# Tuning a nanobody against a bacteriocin immunity protein

The target is a bacteriocin immunity protein, from a class that protects bacteria against their own antimicrobial toxins. The site spans its N-terminus and a largely helical surface toward its C-terminus.

Target sequence: MKKMTKKELIELVKKIKNCEGSEEEIDDMIDILEKNIIYPDISNLIFYDEKTPEEIIDIALAYKAIQL

Starting nanobody: QVQLVESGGGSVQAGGSLRLSCAASGYTFSNKVVGWFRQAPGKEREGVAALVTRLGTAYYADSVKGRFTVSLDNAKNTVYLQMNSLKPEDTALYYCAADSGYISYDSDVEEFFYWGQGTQVTVSA

Here is the predicted structure of the unmutated complex.
């Protein structure tokens, strides 16, 4: 899997939140995101929180920093 | 060229306080994730605190929660780590780390951040 930039991951979250694609395509995007970001239940942050995609990615990075 | 310069380290007795500073050049801390890490001799580097500057939200390792506070002074483009109630276990080289804009599924945390050279904190019993 190639390295994704922060901007690319933000765009991926935007597409997921906006349901841009078939159910299978959205599931694939979530899988890609979960493989790139270590954050428990990132789907809850995406779908059930009022955070923007930028805020979501920043929160996940901060969690990664502390978990190391 | 991004440069992060830590300062404020030193020696202190247990129970004391120190304030670390991280000044940046070629980099602006706004809308970034900034972290403090530490590494004791013979141990792996560990995350101590992280600040999501977009939200003003801070996260802390359990070992320092309630004792350390991370903050940002936007005007000085400087991040601080206030360390209170210091313990000998806090002895380490402390690094400032700033969001590089890259994330990799398979990488060390080093690729996620630009790093300073570190400032030594020594806490004697």
């Amino acid at each position: 899997m190639k390295k994704m930039t922060k901007k690319e991951l933000i765009e991926l979250v935007k597409k997921i939140k906006n349901c841009e694609g078939s159910e299978e395509e959205i599931d694939d995007m979530i899988d890609i995101l979960e493989k790139n970001i270590i954050y428990p239940d990132i789907s809850n942050l995406i779908f059930y929180d009022e955070k923007t995609p930028e805020e979501i990615i920043d929160i996940a990075l901060a969690y990664k920093a502390i978990q190391l | 060229q991004v440069q992060l310069v830590e300062s404020g380290g030193g020696s202190v007795q247990a129970g004391g306080s120190l304030r670390l500073s991280c000044a940046a050049s070629g980099y602006t801390f706004s809308n970034k994730v900034v972290g403090w890490f530490r590494q004791a001799p013979g141990k792996e580097r560990e995350g101590v605190a992280a600040l999501v500057t977009r939200l003003g939200t801070a996260y802390y390792a359990d070992s320092v929660k309630g004792r350390f506070t991370v903050s940002l002074d936007n005007a000085k483009n400087t991040v601080y780590l206030q360390m209170n109630s210091l313990k000998p276990e806090d002895t380490a080289l402390y690094y400032c780390a700033a969001d590089s804009g890259y994330i990799s599924y398979d990488s060390d945390v080093e690729e996620f951040f630009y790093w300073g050279q570190g400032t030594q904190v020594t806490v004697s019993a």

All structures and outcomes here are computed, not measured, so they may be mistaken. Numbering is sequential along each chain, not an antibody scheme. Mutations are always in the binder, and each round is compared with the parent sequence, the best so far.

## Round 1: Gly101 to Ala, Phe112 to Tyr

In CDR3, Gly101 forms a backbone hydrogen bond with target Lys6, and Phe112 rests against target Leu61 and Lys64. The pair likely leaves complex formation about unchanged, so the parent stays. Both positions keep their contacts, apparently tolerating the added methyl and hydroxyl.

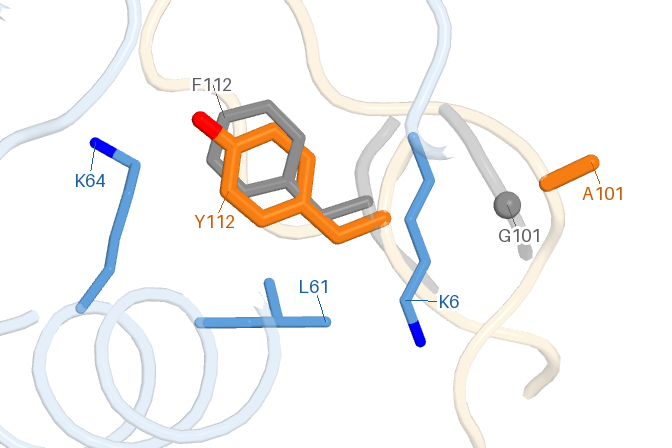
Gly101 to Ala and Phe112 to Tyr, with old side chains gray, new ones orange, and target Lys6, Leu61 and Lys64 blue. The close-ups each come from a single predicted structure, whose polar contacts are dashed; the description keeps to bonds found in a majority of the models.

## Round 2: Leu55 to His, Phe112 to Pro

Leu55 in CDR2 touches target Lys51, Glu55 and Ile59, while Phe112 covers target Leu61 and Lys64. The binder ends up with worse predicted binding. Pro112 keeps both partners, but His55 retains only target Glu55, so lost nonpolar contact may contribute.

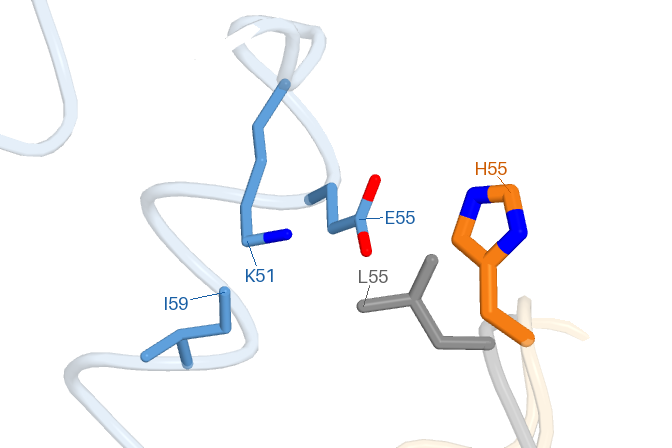
Leu55 to His beside target Lys51, Glu55 and Ile59.

## Round 3: Val33 to Ile, Phe112 to Tyr

Val33 in CDR1 sits against target Asp58, Leu61 and Ala62, and Phe112 shares that leucine. These mutations make the modelled binding worse. Ile33 keeps its partners and Tyr112 hydrogen-bonds to target Lys64, but Tyr112 and binder Phe113 lose target Leu61. Since Tyr112 was tolerated in round 1, crowding by isoleucine is plausible.

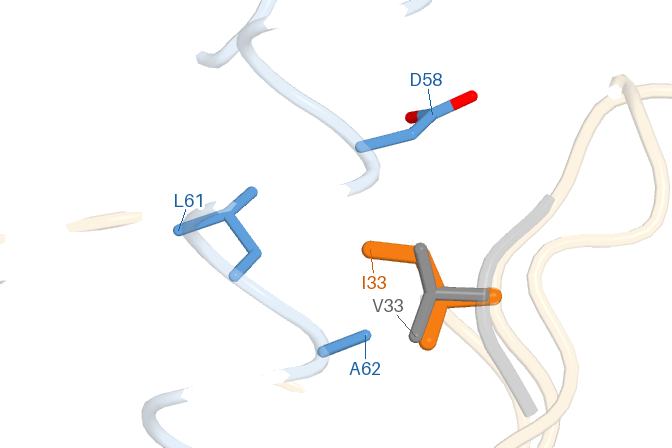
Val33 to Ile beside target Asp58, Leu61 and Ala62.

## Round 4: Ala50 to Lys, Arg54 to Tyr, Tyr105 to Lys

In CDR2, Ala50 touches target Ala62 and Ile66, and Arg54 salt-bridges target Asp58. Tyr105 in CDR3 meets target Met1 and Asn36. The predicted verdict is strongly destabilizing for binding. No reliable complex emerges, though removing a salt bridge and placing lysine against nonpolar residues are both suspect.

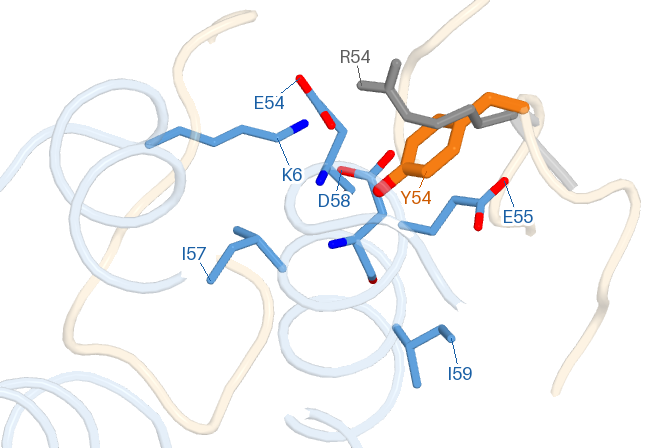
Arg54 to Tyr, overlaid on the parent's pose, near target Glu54, Glu55 and Asp58.

## Round 5: Asp99 to Met, Ser104 to Pro

In CDR3, Asp99 salt-bridges target Lys6 and Ser104 touches target Lys3. This is likely a far poorer binder than the parent. Its placement is uncertain, but methionine cannot form that salt bridge and proline may distort the loop.

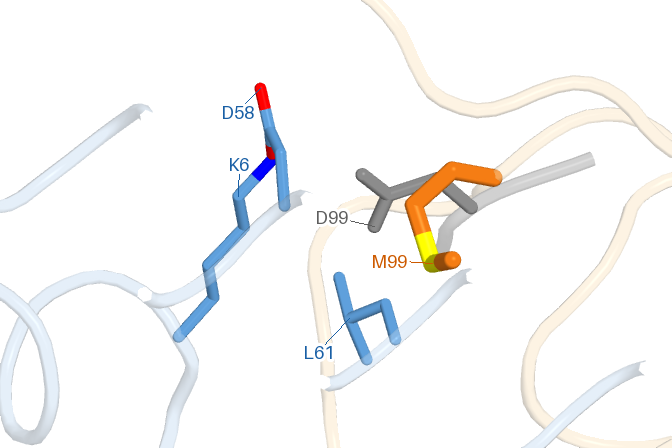
Asp99 to Met near target Lys6, Asp58 and Leu61.

## Round 6: Tyr59 to Glu, Asp99 to Glu, Gly101 to Leu

Tyr59 in CDR2 touches target Ala62, while Asp99 and the Gly101 backbone hold target Lys6. Against the parent, this variant ranks higher for predicted binding and replaces it.

Glu59 additionally reaches target Tyr63 and Ile66, Glu99 keeps the salt bridge, and Leu101 has no lasting contact. Binder Tyr105 shifts onto target Leu9 and Leu61. Broader CDR2 contact and a reseated CDR3 could both help.

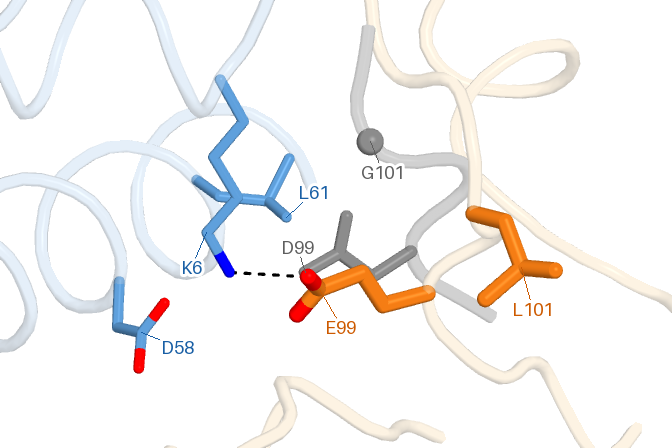
Asp99 to Glu and Gly101 to Leu near target Lys6, Asp58 and Leu61.

## Round 7: Arg54 to Asn, Leu55 to Asp, Glu59 to Ser

Arg54 pairs with target Asp58, Leu55 touches target Glu55 and Ile59, and Glu59 spans target Ala62, Tyr63 and Ile66. The set likely disfavors complex formation strongly. No dependable pose results, perhaps because CDR2 loses a positive charge and gains a negative one beside an acidic patch.

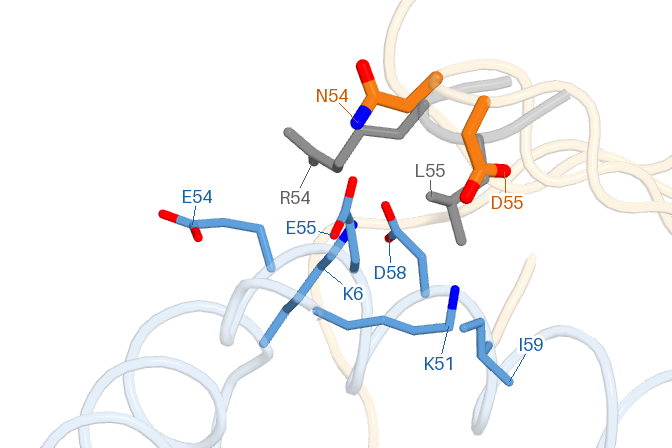
Arg54 to Asn and Leu55 to Asp near target Glu54, Glu55 and Asp58.

## Round 8: Arg54 to Gly, Asp106 to Gly

Arg54 lies along target Glu54, Glu55 and Asp58, and Asp106 in CDR3 touches target Lys3. Here the binder ends up with far worse computed binding. Gly54 holds nothing and Gly106 only grazes target Met4. Losing the arginine's salt bridge probably hurts, and two glycines may loosen the loops.

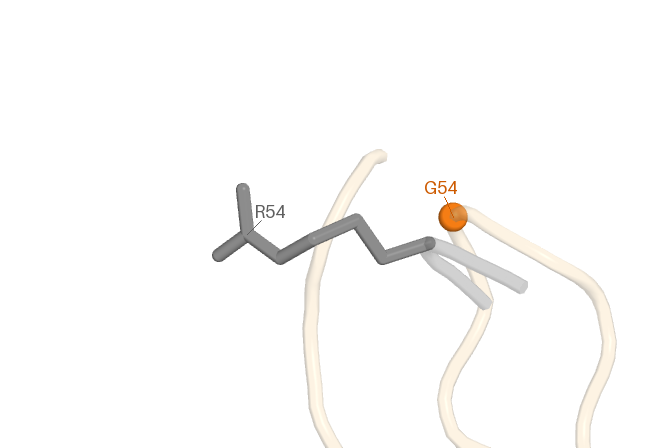
Arg54 to Gly, with the parent overlaid on the new pose and no target residue close enough to draw.

## Round 9: Tyr105 to Phe, Phe112 to Leu

Tyr105 now touches target Lys6, Leu9 and Leu61, with backbone hydrogen bonds involving target Met4 and Lys64. Phe112 meets target Leu61 and Lys64. The mutations improve predicted binding, giving a new parent.

Phe105 nestles among target Leu9, Ile37, Ile57, Ala60 and Leu61, a hydrophobic pocket that plausibly suits a ring without a hydroxyl. Leu112 keeps the old contacts, and binder Glu59 and Tyr60 engage target Gln67. Neither mutation is tested alone.

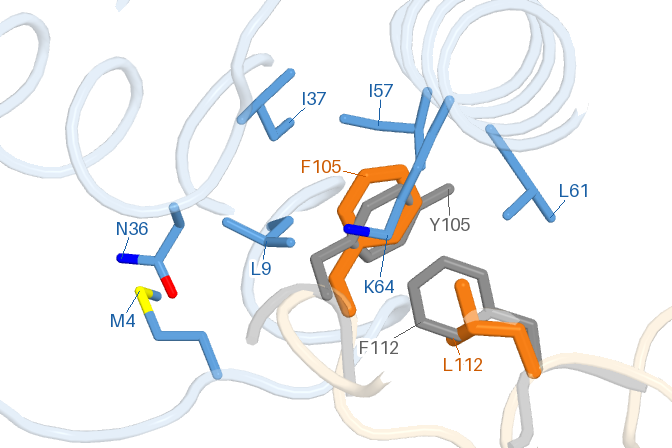
Tyr105 to Phe and Phe112 to Leu near target Leu9, Ile37, Ile57, Leu61 and Lys64.

## Round 10: Leu55 to Phe, Leu112 to Arg

Leu55 rests on target Lys51, Glu55 and Ile59, and Leu112 on target Leu61 and Lys64. The computed verdict is severely destabilizing for binding. The model cannot settle on a complex. Phenylalanine may be too bulky, and arginine may repel target Lys64.

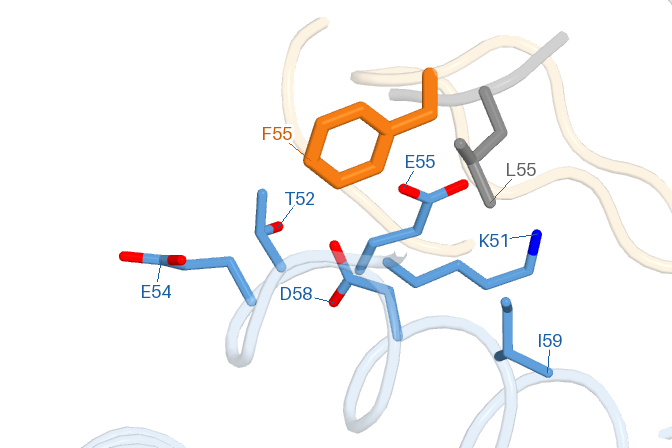
Leu55 to Phe near target Lys51, Glu55 and Ile59.

## Round 11: Leu101 to Asp, Asp108 to Pro

Neither CDR3 residue touches the target consistently. The variant is likely a better binder than the parent and is carried forward. The new residues stay off the target too, while binder Tyr102 picks up target Lys6. Contacts do not really explain the gain, though proline might stiffen the loop.

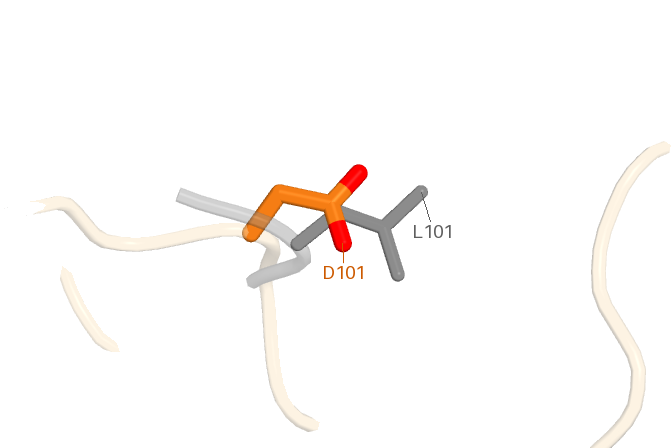
Leu101 to Asp, with no target residue near enough to show.

## Round 12: Val33 to Gly, Glu99 to Gln, Ile103 to Tyr

Val33 meets target Asp58, Leu61 and Ala62, Glu99 salt-bridges target Lys6, and Ile103 brushes target Met4, Thr5 and Lys6. This variant ranks far below the parent for predicted binding. It has no trustworthy pose, but losing valine's packing and glutamate's charge could each be costly.

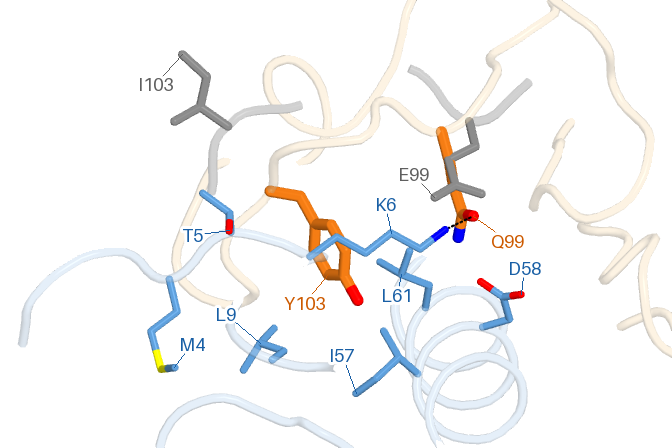
Ile103 to Tyr and Glu99 to Gln near target Met4, Thr5, Lys6 and Leu61.

## Round 13: Ala50 to Ile, Leu55 to Ile, Tyr102 to Arg

Ala50 touches target Ala62 and Ile66, Leu55 target Lys51, Glu55 and Ile59, and Tyr102 target Lys6. The combination likely disfavors complex formation. Ile50 adds target Ala65, but Ile55 loses target Lys51, Arg102 disengages, and the contacts with target Gln67 vanish. Extra bulk at binder position 50 may displace that edge.

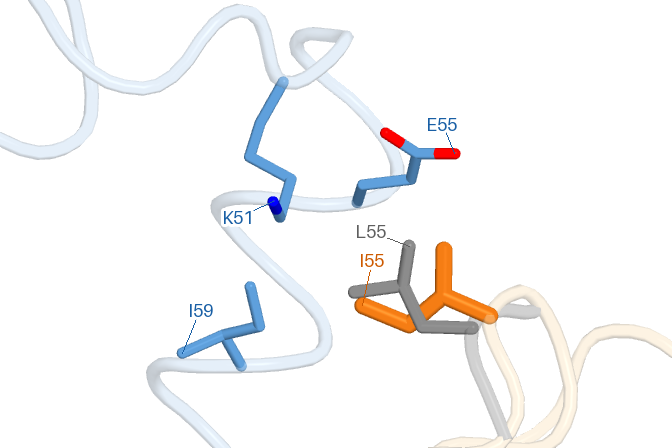
Leu55 to Ile beside target Lys51, Glu55 and Ile59.

## Round 14: Val33 to His, Arg54 to Asn, Glu59 to Leu

Val33 and Arg54 both meet target Asp58, and Glu59 hydrogen-bonds to target Gln67. The binder ends up with much weaker expected binding. No convincing pose is found. The set removes a salt bridge and a hydrogen bond, and histidine may crowd the helix.

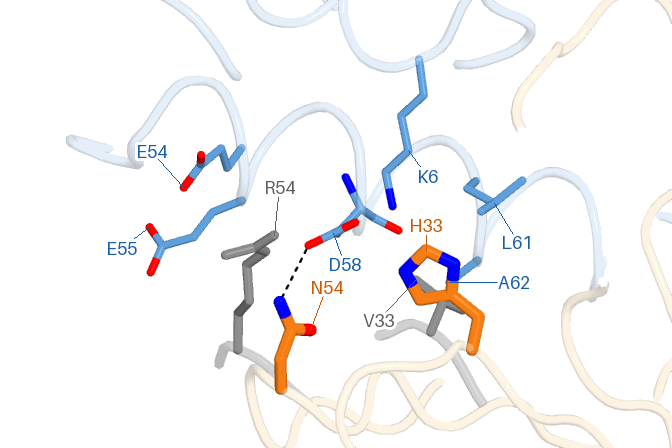
Val33 to His and Arg54 to Asn near target Glu54, Asp58, Leu61 and Ala62.

## Round 15: Glu99 to Arg, Phe105 to Leu

Glu99 pairs with target Lys6, and Phe105 fills the hydrophobic pocket. These mutations make predicted binding far worse. Arg99 salt-bridges target Glu54 and Asp58 but sits near like-charged target Lys6, and binder Arg54 loses its own bridge, suggesting competition. Leu105 keeps only target Ile37 and Leu61.

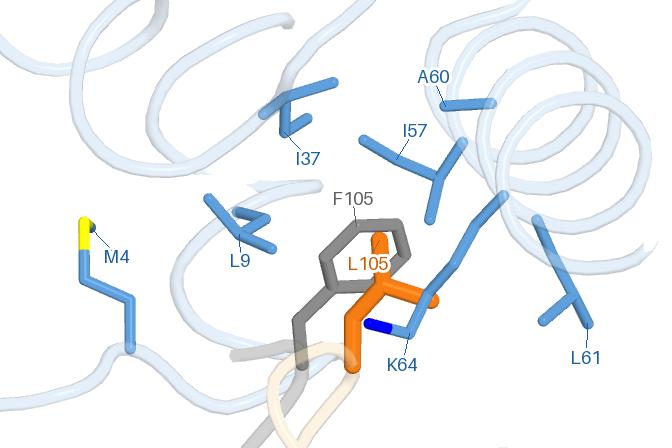
Phe105 to Leu near target Leu9, Ile37, Ile57 and Leu61.

## Round 16: Glu59 to Tyr, Glu99 to Asp, Phe105 to Tyr

Glu59 reaches target Gln67, Glu99 holds target Lys6, and Phe105 occupies the pocket. The modelled verdict on restoring their starting identities is strongly destabilizing for binding. Asp99 keeps the salt bridge, but Tyr59 touches only target Ala62 and Tyr105 merely skims target Asn36, Ile37 and Lys64. Both retreats probably matter.

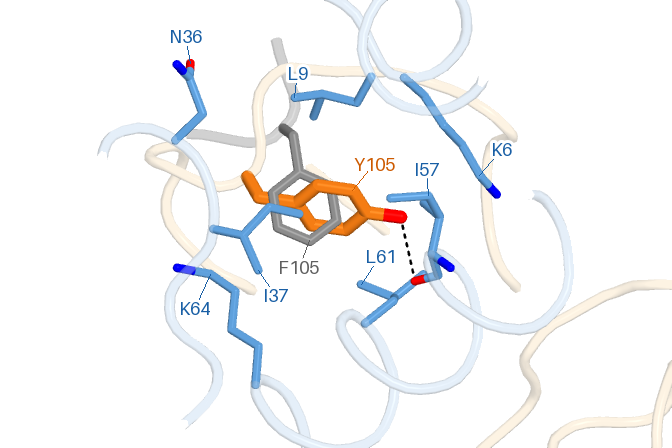
Phe105 to Tyr near target Leu9, Asn36, Ile37 and Lys64.

## Round 17: Tyr102 to Asn, Ser104 to Gln, Phe105 to Gly

Tyr102 touches target Lys6, Ser104 grazes target Lys3 and Met4, and Phe105 sits in the pocket. This is likely a poorer binder than the parent. Asn102 lets go, Gln104 leans more on its neighbours, and Gly105 keeps only backbone hydrogen bonds. The emptied pocket probably hurts, yet the milder loss suggests that companion mutations contribute in rounds 15 and 16.

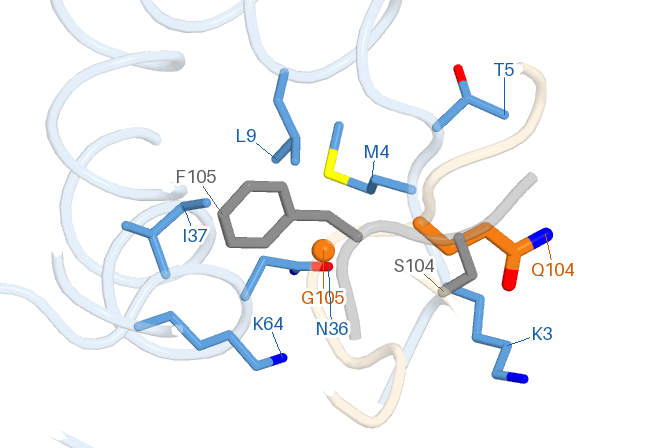
Phe105 to Gly and Ser104 to Gln near target Lys3, Met4, Leu9 and Ile37.

## Round 18: Glu59 to Tyr, Ser104 to Tyr

Glu59 spans target Ala62, Tyr63, Ile66 and Gln67, while Ser104 lightly meets target Lys3 and Met4. The variant ranks below the parent for predicted binding. Tyr104 lies along target Lys3, Met4 and Thr5, but Tyr59 again keeps only target Ala62, and binder Tyr60 loses target Gln67. Those losses may outweigh the gains.

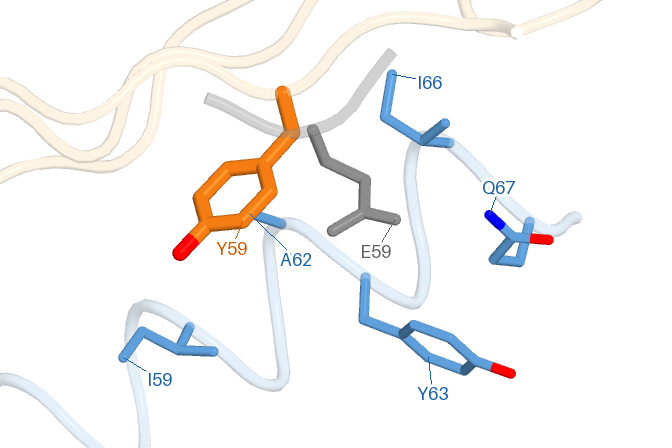
Glu59 to Tyr near target Ala62, Tyr63, Ile66 and Gln67.

## What this target wants from a binder

The best design comes from round 11 and is predicted to bind far better than the start, with a confidently modelled interface. It carries Tyr59 to Glu, Asp99 to Glu, Gly101 to Asp, Tyr105 to Phe, Asp108 to Pro and Phe112 to Leu.

Final nanobody: QVQLVESGGGSVQAGGSLRLSCAASGYTFSNKVVGWFRQAPGKEREGVAALVTRLGTAEYADSVKGRFTVSLDNAKNTVYLQMNSLKPEDTALYYCAAESDYISFDSPVEELFYWGQGTQVTVSA

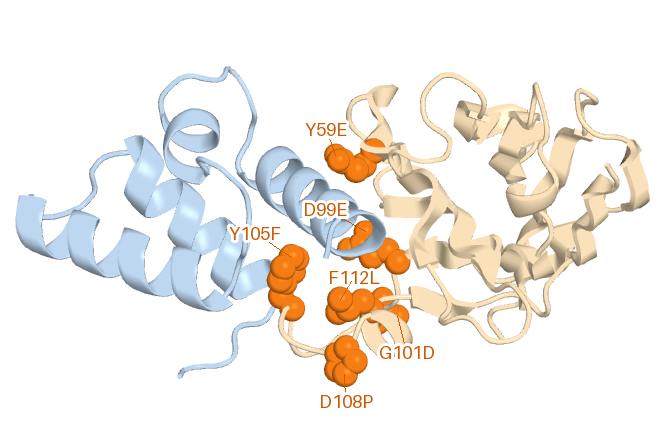
The final complex, with the target pale blue, the binder pale orange, and side chains that differ from the start as orange spheres.

Mutations always come in groups here, so single-position preferences are inferences. The predictions favor binder Phe105 in the hydrophobic pocket around target Leu9, Ile37 and Ile57. Along the target helix bearing Leu61 and Ala62, they favor compact binder Val33 and Ala50, with nonpolar Leu55, Leu112 and Phe113.

For polar contacts, they favor binder Arg54 against target Asp58, an acid at binder position 99 against target Lys6, and binder Glu59 reaching target Gln67. Binder Asp101 and Pro108 seem to help indirectly.

They disfavor removing either salt bridge, enlarging binder positions 33 or 50, replacing Leu55 or Phe105, and putting positive charge beside target Lys6 or Lys64.